The target is the constitutive methylated-DNA--protein-cysteine methyltransferase from Archaea.

Target sequence: MVSFRCFEENKNTVLDQVRFFVNETDALNYILREKLEIFEDNSLTDCKEILALKELILNYLSGKNFNLFDSIKALNINLAEEEKFTTEFSRNVIKSLINLDRGEKTTYSEIGAKIGSKAYRAIGNVLRKNPLPLIIPCHRVLKKSGDIGGFMGESDKSWQVNLKKNLLKIEESN

Starting minibinder: MESEIKSYFLSAYKKSGISPSFFIILILIFRRPEREKGEEEKRKSSSKKKKIKYKRFFLIIFFPF

Modelled complex:
């Protein structure tokens, strides 16, 4: 009974966004402002695909060496990529990111060269609007100088840039 | 609703064992279309003037760095 209902709900469920916070107050305020719901805690925790998604993310953050995007795609969780990235330009940018192996880094100019475009500001806009950071690895894009650059629309001595540094650091291990 | 969410969040935070050191909180936001209620609802939802209703819910992950 519970397994069948959970399976049916996952079939119709979209992972819409990934959001990061560094304090509980901001996270709680976000949940309340966005009117997000608790979906029957017992049935959600028994759902195979949701449990597997949580385990994949925890294992990845702990430094385990695997391709997070590919592993999540294998769970049959709908990421709605075509809805999220509606232009050929944006899809080509995202494809260049998910084709990076763990531990690889790139630059705006290297992405531009790969997709045949010098519109580096437009590439940055695609990265800034990424609704699935971590899973779609926009944190792997650096400035040509080697400078870390911004992350999630923030730059210079922000917790977002510090998170970007930590994500790159765990990907360099193993 | 608001007090239930707050209680749920604080309970999950307490169970995580995270102390006040550097850590992150990931909120995964899901959406699911509400179940169809009939053919009339289906006809209306196929028109571009009708909005599809969604439930949005979340999963929390606490991770210390």
């Amino acid at each position: 009974m519970v397994s069948f209902r959970c399976f049916e709900e996952n079939k119709n469920t979209v992972l819409d966004q990934v959001r990061f916070f560094v304090n509980e107050t901001d996270a709680l305020n976000y949940i309340l402002r966005e009117k997000l719901e608790i979906f029957e805690d017992n049935s959600l925790t028994d759902c195979k695909e949701i449990l597997a998604l949580k385990e994949l993310i925890l294992n990845y953050l702990s430094g385990k060496n695997f391709n997070l995007f590919d592993s999540i795609k294998a769970l049959n969780i709908n990421l709605a990529e075509e809805e999220k990235f509606t232009t050929e330009f944006s899809r080509n940018v995202i494809k260049s990111l998910i084709n990076l192996d763990r531990g690889e880094k790139t630059t705006y100019s290297e992405i531009g060269a790969k997709i045949g475009s010098k519109a580096y500001r437009a590439i940055g806009n695609v990265l800034r609007k990424n609704p699935l950071p971590l899973i779609i690895p926009c944190h792997r894009v650096l400035k040509k100088s080697g400078d870390i650059g911004g992350f999630m629309g923030e730059s210079d001595k922000s917790w977002q840039v510090n998170l970007k540094k930590n994500l790159l650091k765990i990907e360099e291990s193993n | 609703m608001e007090s239930e969410i707050k209680s749920y969040f604080l309970s999950a935070y307490k169970k995580s064992g995270i102390s006040p050191s550097f850590f992150i909180i990931l909120i995964l936001i899901f959406r699911r279309p509400e179940r169809e209620k009939g053919e009339e609802e289906k006809r209306k939802s196929s028109s571009k003037k009708k909005k599809i209703k969604y439930k949005r819910f979340f999963l929390i992950i606490f991770f210390p760095f």

All structures and binding effects here are model predictions, not experimental findings.

What does I24F/I25V/I27A do in the binder's first strand?

Result: Predicted binding is about unchanged, so the starting design remains the parent, the best design so far. Phe24 trades the target's Phe20 for Val22 and Trp159. The smaller Val25 and Ala27 give up some side-chain contact but keep their backbone hydrogen bonds to the target's Phe21 and Arg19. That strand pairing may be what makes trimming tolerable.

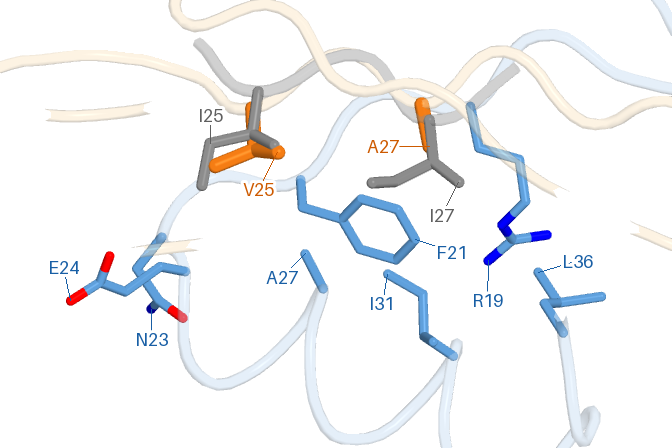
I25V and I27A near target Arg19, Phe21 and Ile31, with old side chains gray, new ones orange and target residues blue. Dashes in these pictures mark polar contacts in a single prediction; a bond that most other predictions lack is treated as absent in the text.

How does I29V/F57M/F63W, spanning both strands, compare?

Result: The mutant comes out level in the prediction. Val29 keeps its backbone bonds, and Met57 covers the target's Glu37 and Phe39 as phenylalanine did. Trp63 reaches the target's Leu163, Leu167 and Ile170, but this extra greasy contact brings no net gain.

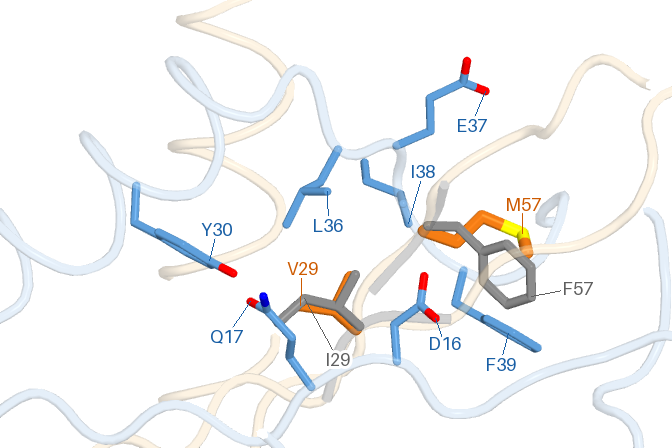
I29V and F57M with target Gln17, Tyr30, Glu37 and Phe39.

What about P20S/I29T, in a loop and the first strand?

Result: This pair is predicted to boost binding and becomes the parent. Position 20 has no lasting target contact before or after. Thr29 keeps isoleucine's backbone bonds to the target's Asp16 and Gln17, still rests against Leu36, and adds a hydrogen bond to Tyr30. Threonine has the branched shape that suits a strand, plus a hydroxyl. That is a plausible explanation, though the swaps are not tested separately.

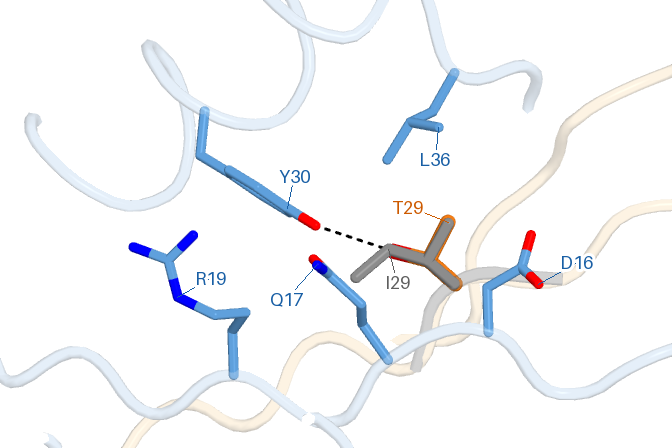
I29T beside target Asp16, Gln17, Tyr30 and Leu36.

Does S7K/I60V/F65V change anything?

Result: Predicted binding holds steady. Helix position 7 stays clear of the target, and strand position 60 only grazes the target's Lys54. At the binder's tail, Phe65 lay against the target's Leu163 and Asn166, whereas Val65 just brushes Asn166. The terminal ring seems dispensable.

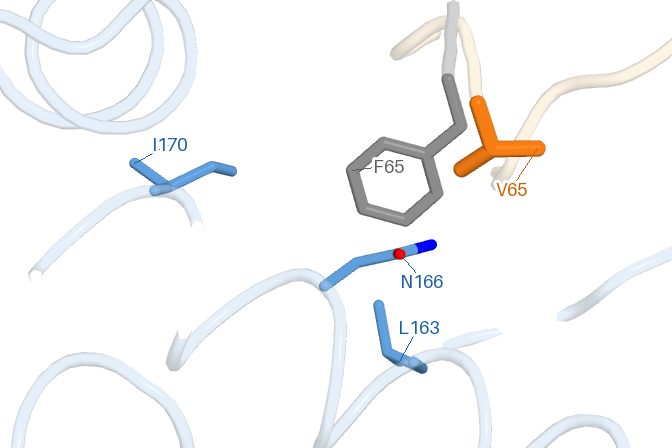
F65V near target Leu163, Asn166 and Ile170.

How does the first strand take I24Y/L26I?

Result: The prediction is about the same as for the parent. Tyr24 leaves the target's Phe20 for Val22, Trp159 and Leu163, and hydrogen-bonds to Asn166. Ile26 keeps the target's Phe20 but loses Leu61. A new hydrogen bond does not guarantee a better design.

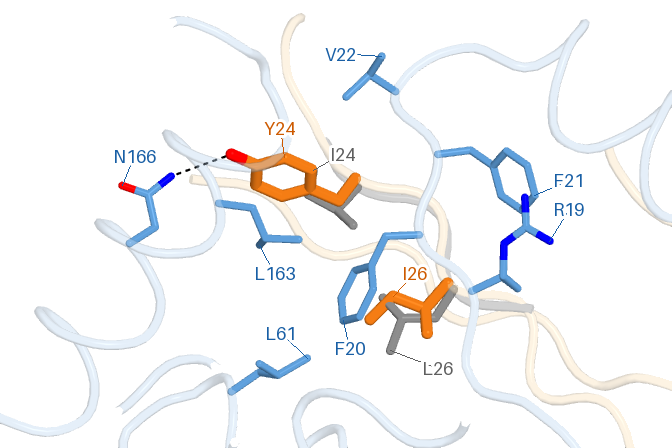
I24Y and L26I among target Phe20, Val22, Leu61 and Asn166.

And I60V/F65V on its own?

Result: Again, predicted binding hardly moves. Val60 stays at the fringe of the target's Lys54, and Val65 gives up Leu163. The earlier S7K was apparently not masking an effect of this pair.

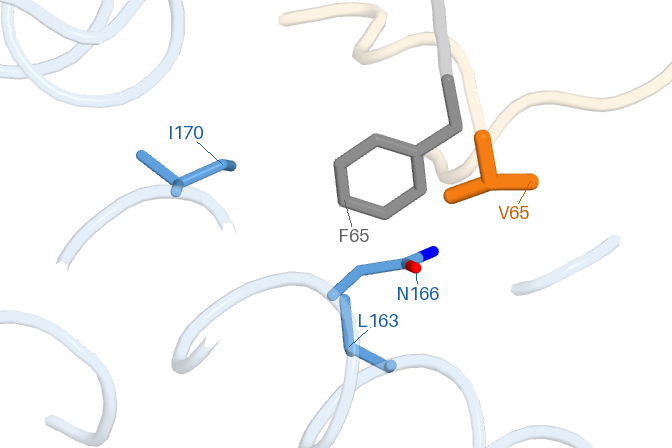
F65V with target Leu163 and Asn166.

What follows from F58Y/I61V in the second strand?

Result: The mutant is predicted to bind worse. Tyr58 keeps phenylalanine's neighbors, the target's Ile31, Leu36, Glu37 and Ile38, and adds a backbone bond to Phe39. However, Val61 no longer reaches the target's Ile57, and the binder's Glu4 and Ile5 lose Ile38. A hydroxyl in greasy surroundings or the shorter valine could be responsible.

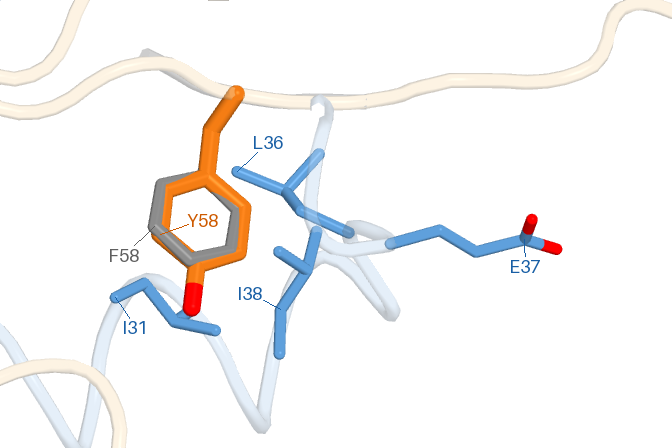
F58Y against target Ile31, Leu36, Glu37 and Ile38.

Where does L26A/F65M land?

Result: It ties with the parent in the prediction. Ala26 still meets the target's Phe20 but falls short of Leu61, while the flexible Met65 lies along the target's Trp159, Asn162 and Leu163. Position 26 appears able to manage with a small side chain.

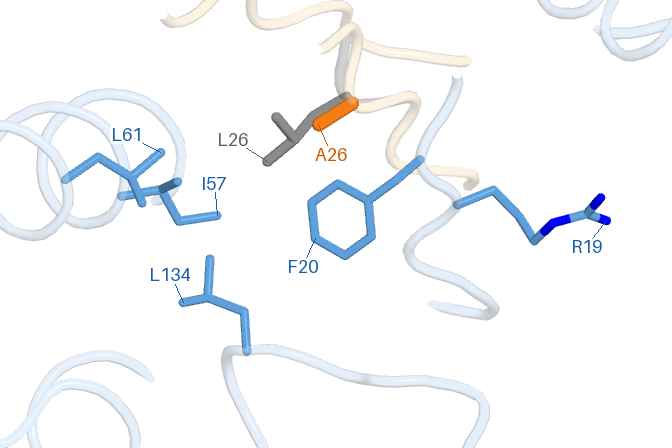
L26A near target Phe20, Ile57 and Leu61.

What happens with a tyrosine in each strand, I27Y/F62Y?

Result: Predicted binding stays much the same. Tyr27 keeps isoleucine's contacts, extends along the target's Arg19 and hydrogen-bonds to Glu34. Tyr62 bonds to the target's Glu24, where phenylalanine only skimmed Leu58. Losses elsewhere, including the bond from the binder's Arg56 to the target's Glu34 backbone, may offset these gains.

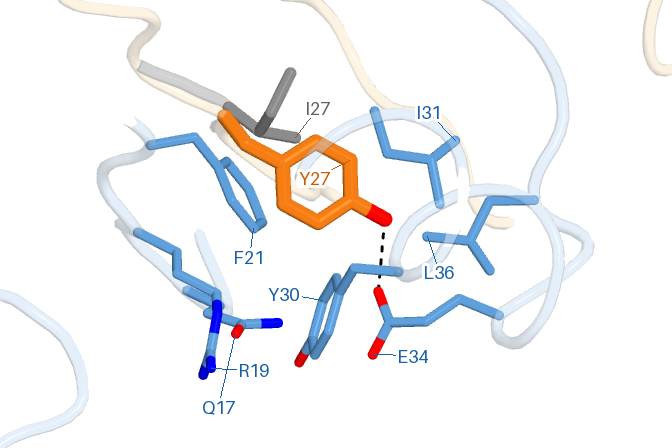
I27Y with target Arg19, Phe21, Tyr30 and Glu34.

How does R31M/F58D fare?

Result: It comes out far behind in the prediction, and the binder shifts. Arg31 had a backbone bond to the target's Val14 and salt bridges to Asp16 and Glu83; Met31 holds on to nothing. Asp58 retains only the target's Leu36 from the patch that phenylalanine covered. Removing a paired charge and putting a charge into a greasy site could each be costly.

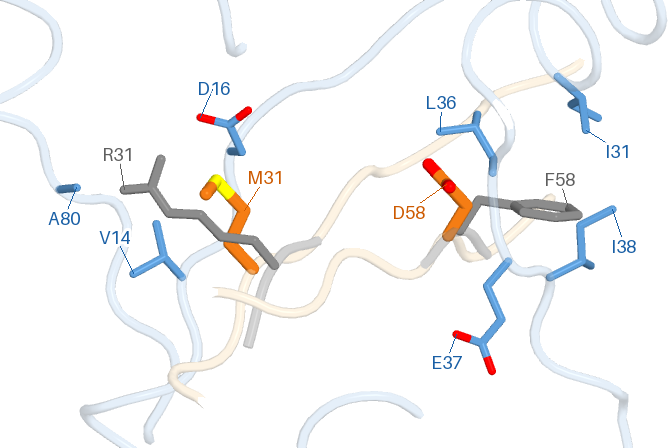
R31M and F58D with target Val14, Asp16, Ile31 and Leu36.

What of the neighboring swaps I27V/L28F?

Result: They are predicted to diminish binding. Val27 now pairs with the target's Asp16 and Gln17 instead of Arg19. Phe28 sits by the target's Thr13, Leu15, Ile50 and Leu53, whereas leucine touched Leu15, Leu53 and Ile57. The strand seems to have slipped by two residues, perhaps because the ring fits better in the site of the binder's Phe30.

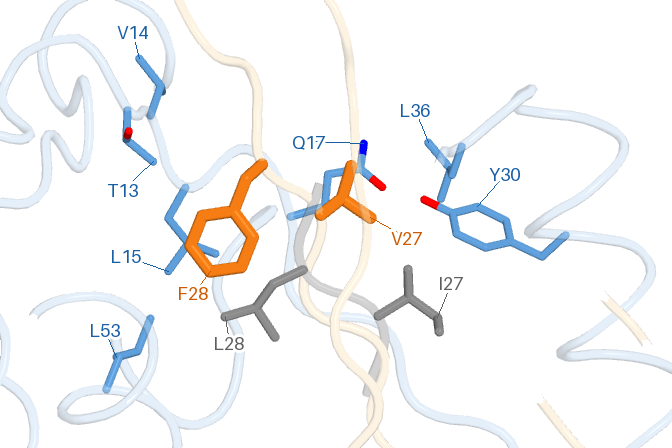
I27V and L28F near target Leu15, Gln17, Tyr30 and Leu53, with the parent laid onto the mutant's pose.

Does S3E/K6R/F65V, in the helix and tail, make a difference?

Result: The prediction shows essentially none. Position 3 remains out of contact, Arg6 leans on the target's Leu28 just as lysine did, and Val65 again lets go of Leu163.

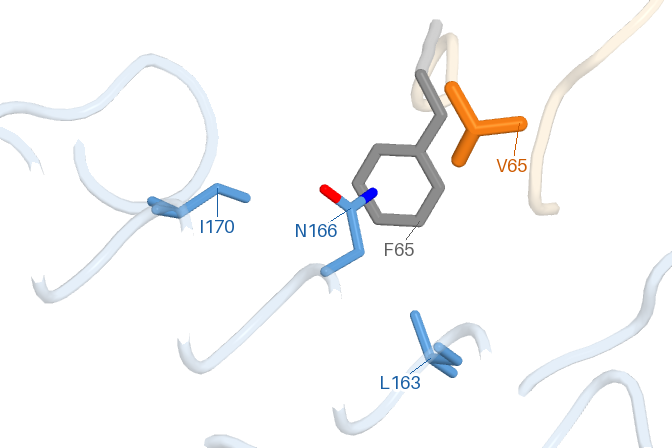
F65V beside target Leu163, Asn166 and Ile170.

What is the effect of I5Y/R56K, in the helix and second strand?

Result: The mutant falls behind in the prediction. Tyr5 keeps isoleucine's partners, the target's Ile31, Leu32 and Ile38, adding Leu28 and a bond to the Leu36 backbone. Lys56 preserves strand pairing with the target's Glu37 but loses both the salt bridge and the hydrogen bond to Glu34. Arginine's longer, forked side chain may matter here beyond its charge, although the tyrosine could also contribute.

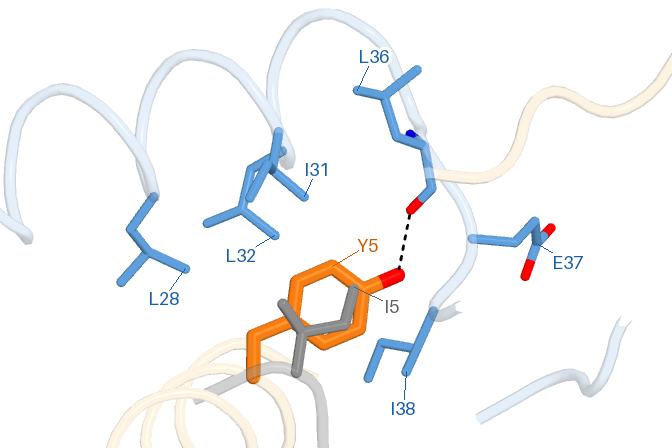
I5Y among target Leu28, Ile31, Leu32, Leu36 and Ile38.

How does L26A/I27V/L59Q perform?

Result: Its predicted binding is on a par with the parent's. Ala26 again loses the target's Leu61, and Gln59 exchanges the target's Phe39 for Ile50 and a hydrogen bond to Lys54. Val27 keeps all of isoleucine's partners, which points to L28F as the likelier cause of the earlier strand slip.

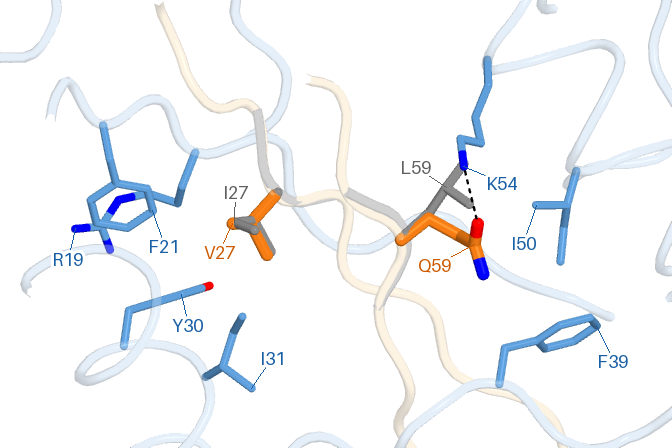
I27V and L59Q with target Phe21, Tyr30, Ile50 and Lys54.

What does F9R/I27Y/R56L bring?

Result: The mutant is predicted to bind far worse, and it cannot be placed reliably enough to read new contacts. In the parent's helix, Phe9 lies on the target's Glu24, Ala27 and Ile31, a largely nonpolar spot that may suit arginine poorly. Leu56 cannot reproduce arginine's bonds to the target's Glu34. Since Tyr27 was tolerated before, the other swaps are the stronger suspects.

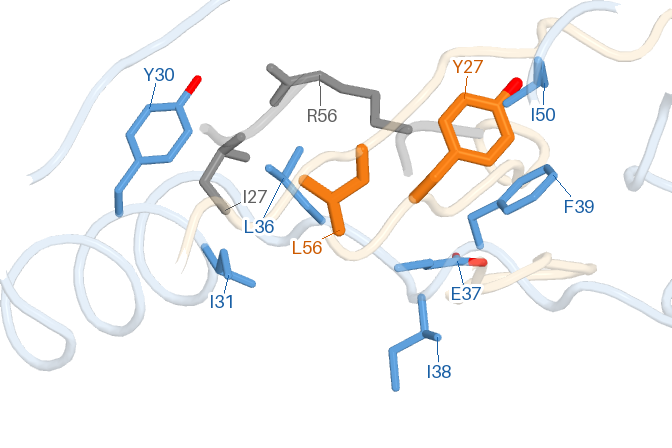
I27Y and R56L near target Tyr30, Leu36 and Glu37, with the mutant laid onto the parent's pose.

And what about K6R/L26K?

Result: This pair is predicted to diminish binding sharply, with the binder in a different pose. Arg6 still touches the target's Leu28, but Lys26 makes no lasting contact, where leucine met the target's Phe20 and Leu61. K6R was tolerated earlier, so the likely trouble is a charge aimed at a hydrophobic site.

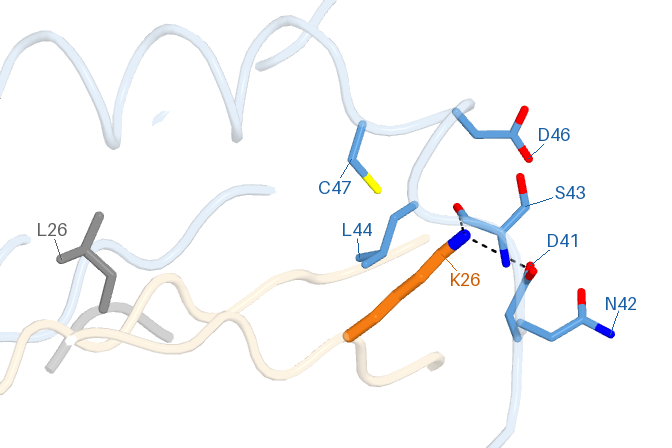
L26K near target Asp41, Leu44 and Asp46, with the parent laid onto the mutant's pose.

How do the aromatic swaps E2F/L26W turn out?

Result: They come out far behind in the prediction, and the pose shifts. In the helix, Phe2 keeps the target's Leu32 and adds Leu28, but Trp26 loses Phe20 and Leu61. With alanine and isoleucine tolerated at 26, tryptophan is probably too bulky, though E2F is not tested alone.

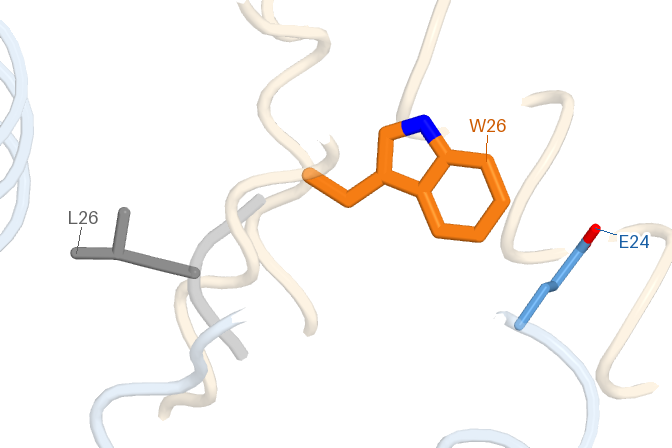
L26W near target Glu24, with the parent laid onto the mutant's pose.

What does A12E/I60V/F65V do?

Result: The mutant is predicted to bind better and replaces the parent. Helix residue Ala12 had no lasting target contact, but Glu12 forms a salt bridge with the target's Lys54. Val60 and Val65 remain marginal, as before. Because I60V/F65V alone was neutral, the gain points to A12E, most likely through this new charge pair.

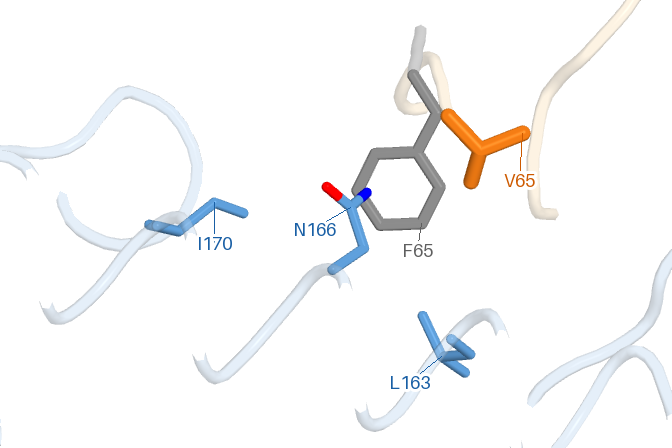
F65V near target Leu163 and Asn166.

This mutant is the best overall. It carries A12E/P20S/I29T/I60V/F65V, has a confidently modelled interface, and is predicted to bind far better than the starting design.

Final sequence: MESEIKSYFLSEYKKSGISSSFFIILILTFRRPEREKGEEEKRKSSSKKKKIKYKRFFLVIFFPV

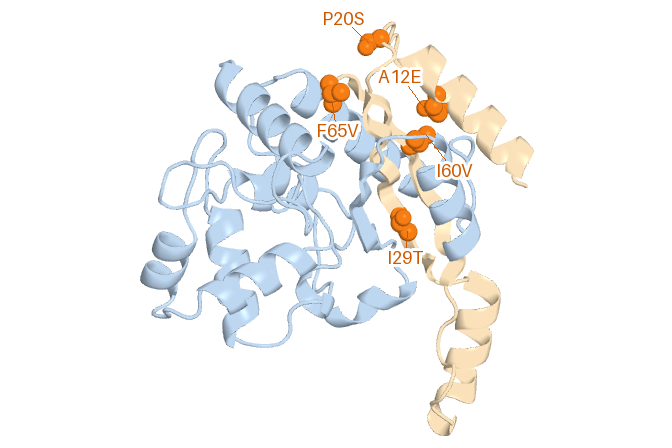
The final complex, with the target pale blue, the binder pale orange and side chains that differ from the start as orange spheres.

So what does this target want? The predictions favor a binder whose strands pair with the target's backbone, one along Val14 to Phe21 and the other at Glu37 and Phe39. They favor hydrophobic side chains at the heart of the binder's interface: Phe9 and Phe58 around the target's Ile31, Leu28 and Ile61 against its Ile57, and a small or medium nonpolar residue at 26 against its Phe20. Around these they favor matched polar partners: binder Glu12 with target Lys54, Thr29 with Tyr30, Arg31 with Asp16 and Glu83, and Arg56 with Glu34.

Binder positions 24, 27 and 65 accept varied side chains, and extra bulk there brings no predicted gain. Although the evidence comes from combined swaps, the predictions argue against charges at 9, 26 or 58, large rings at 26 or 28, and replacing either Arg31 or Arg56.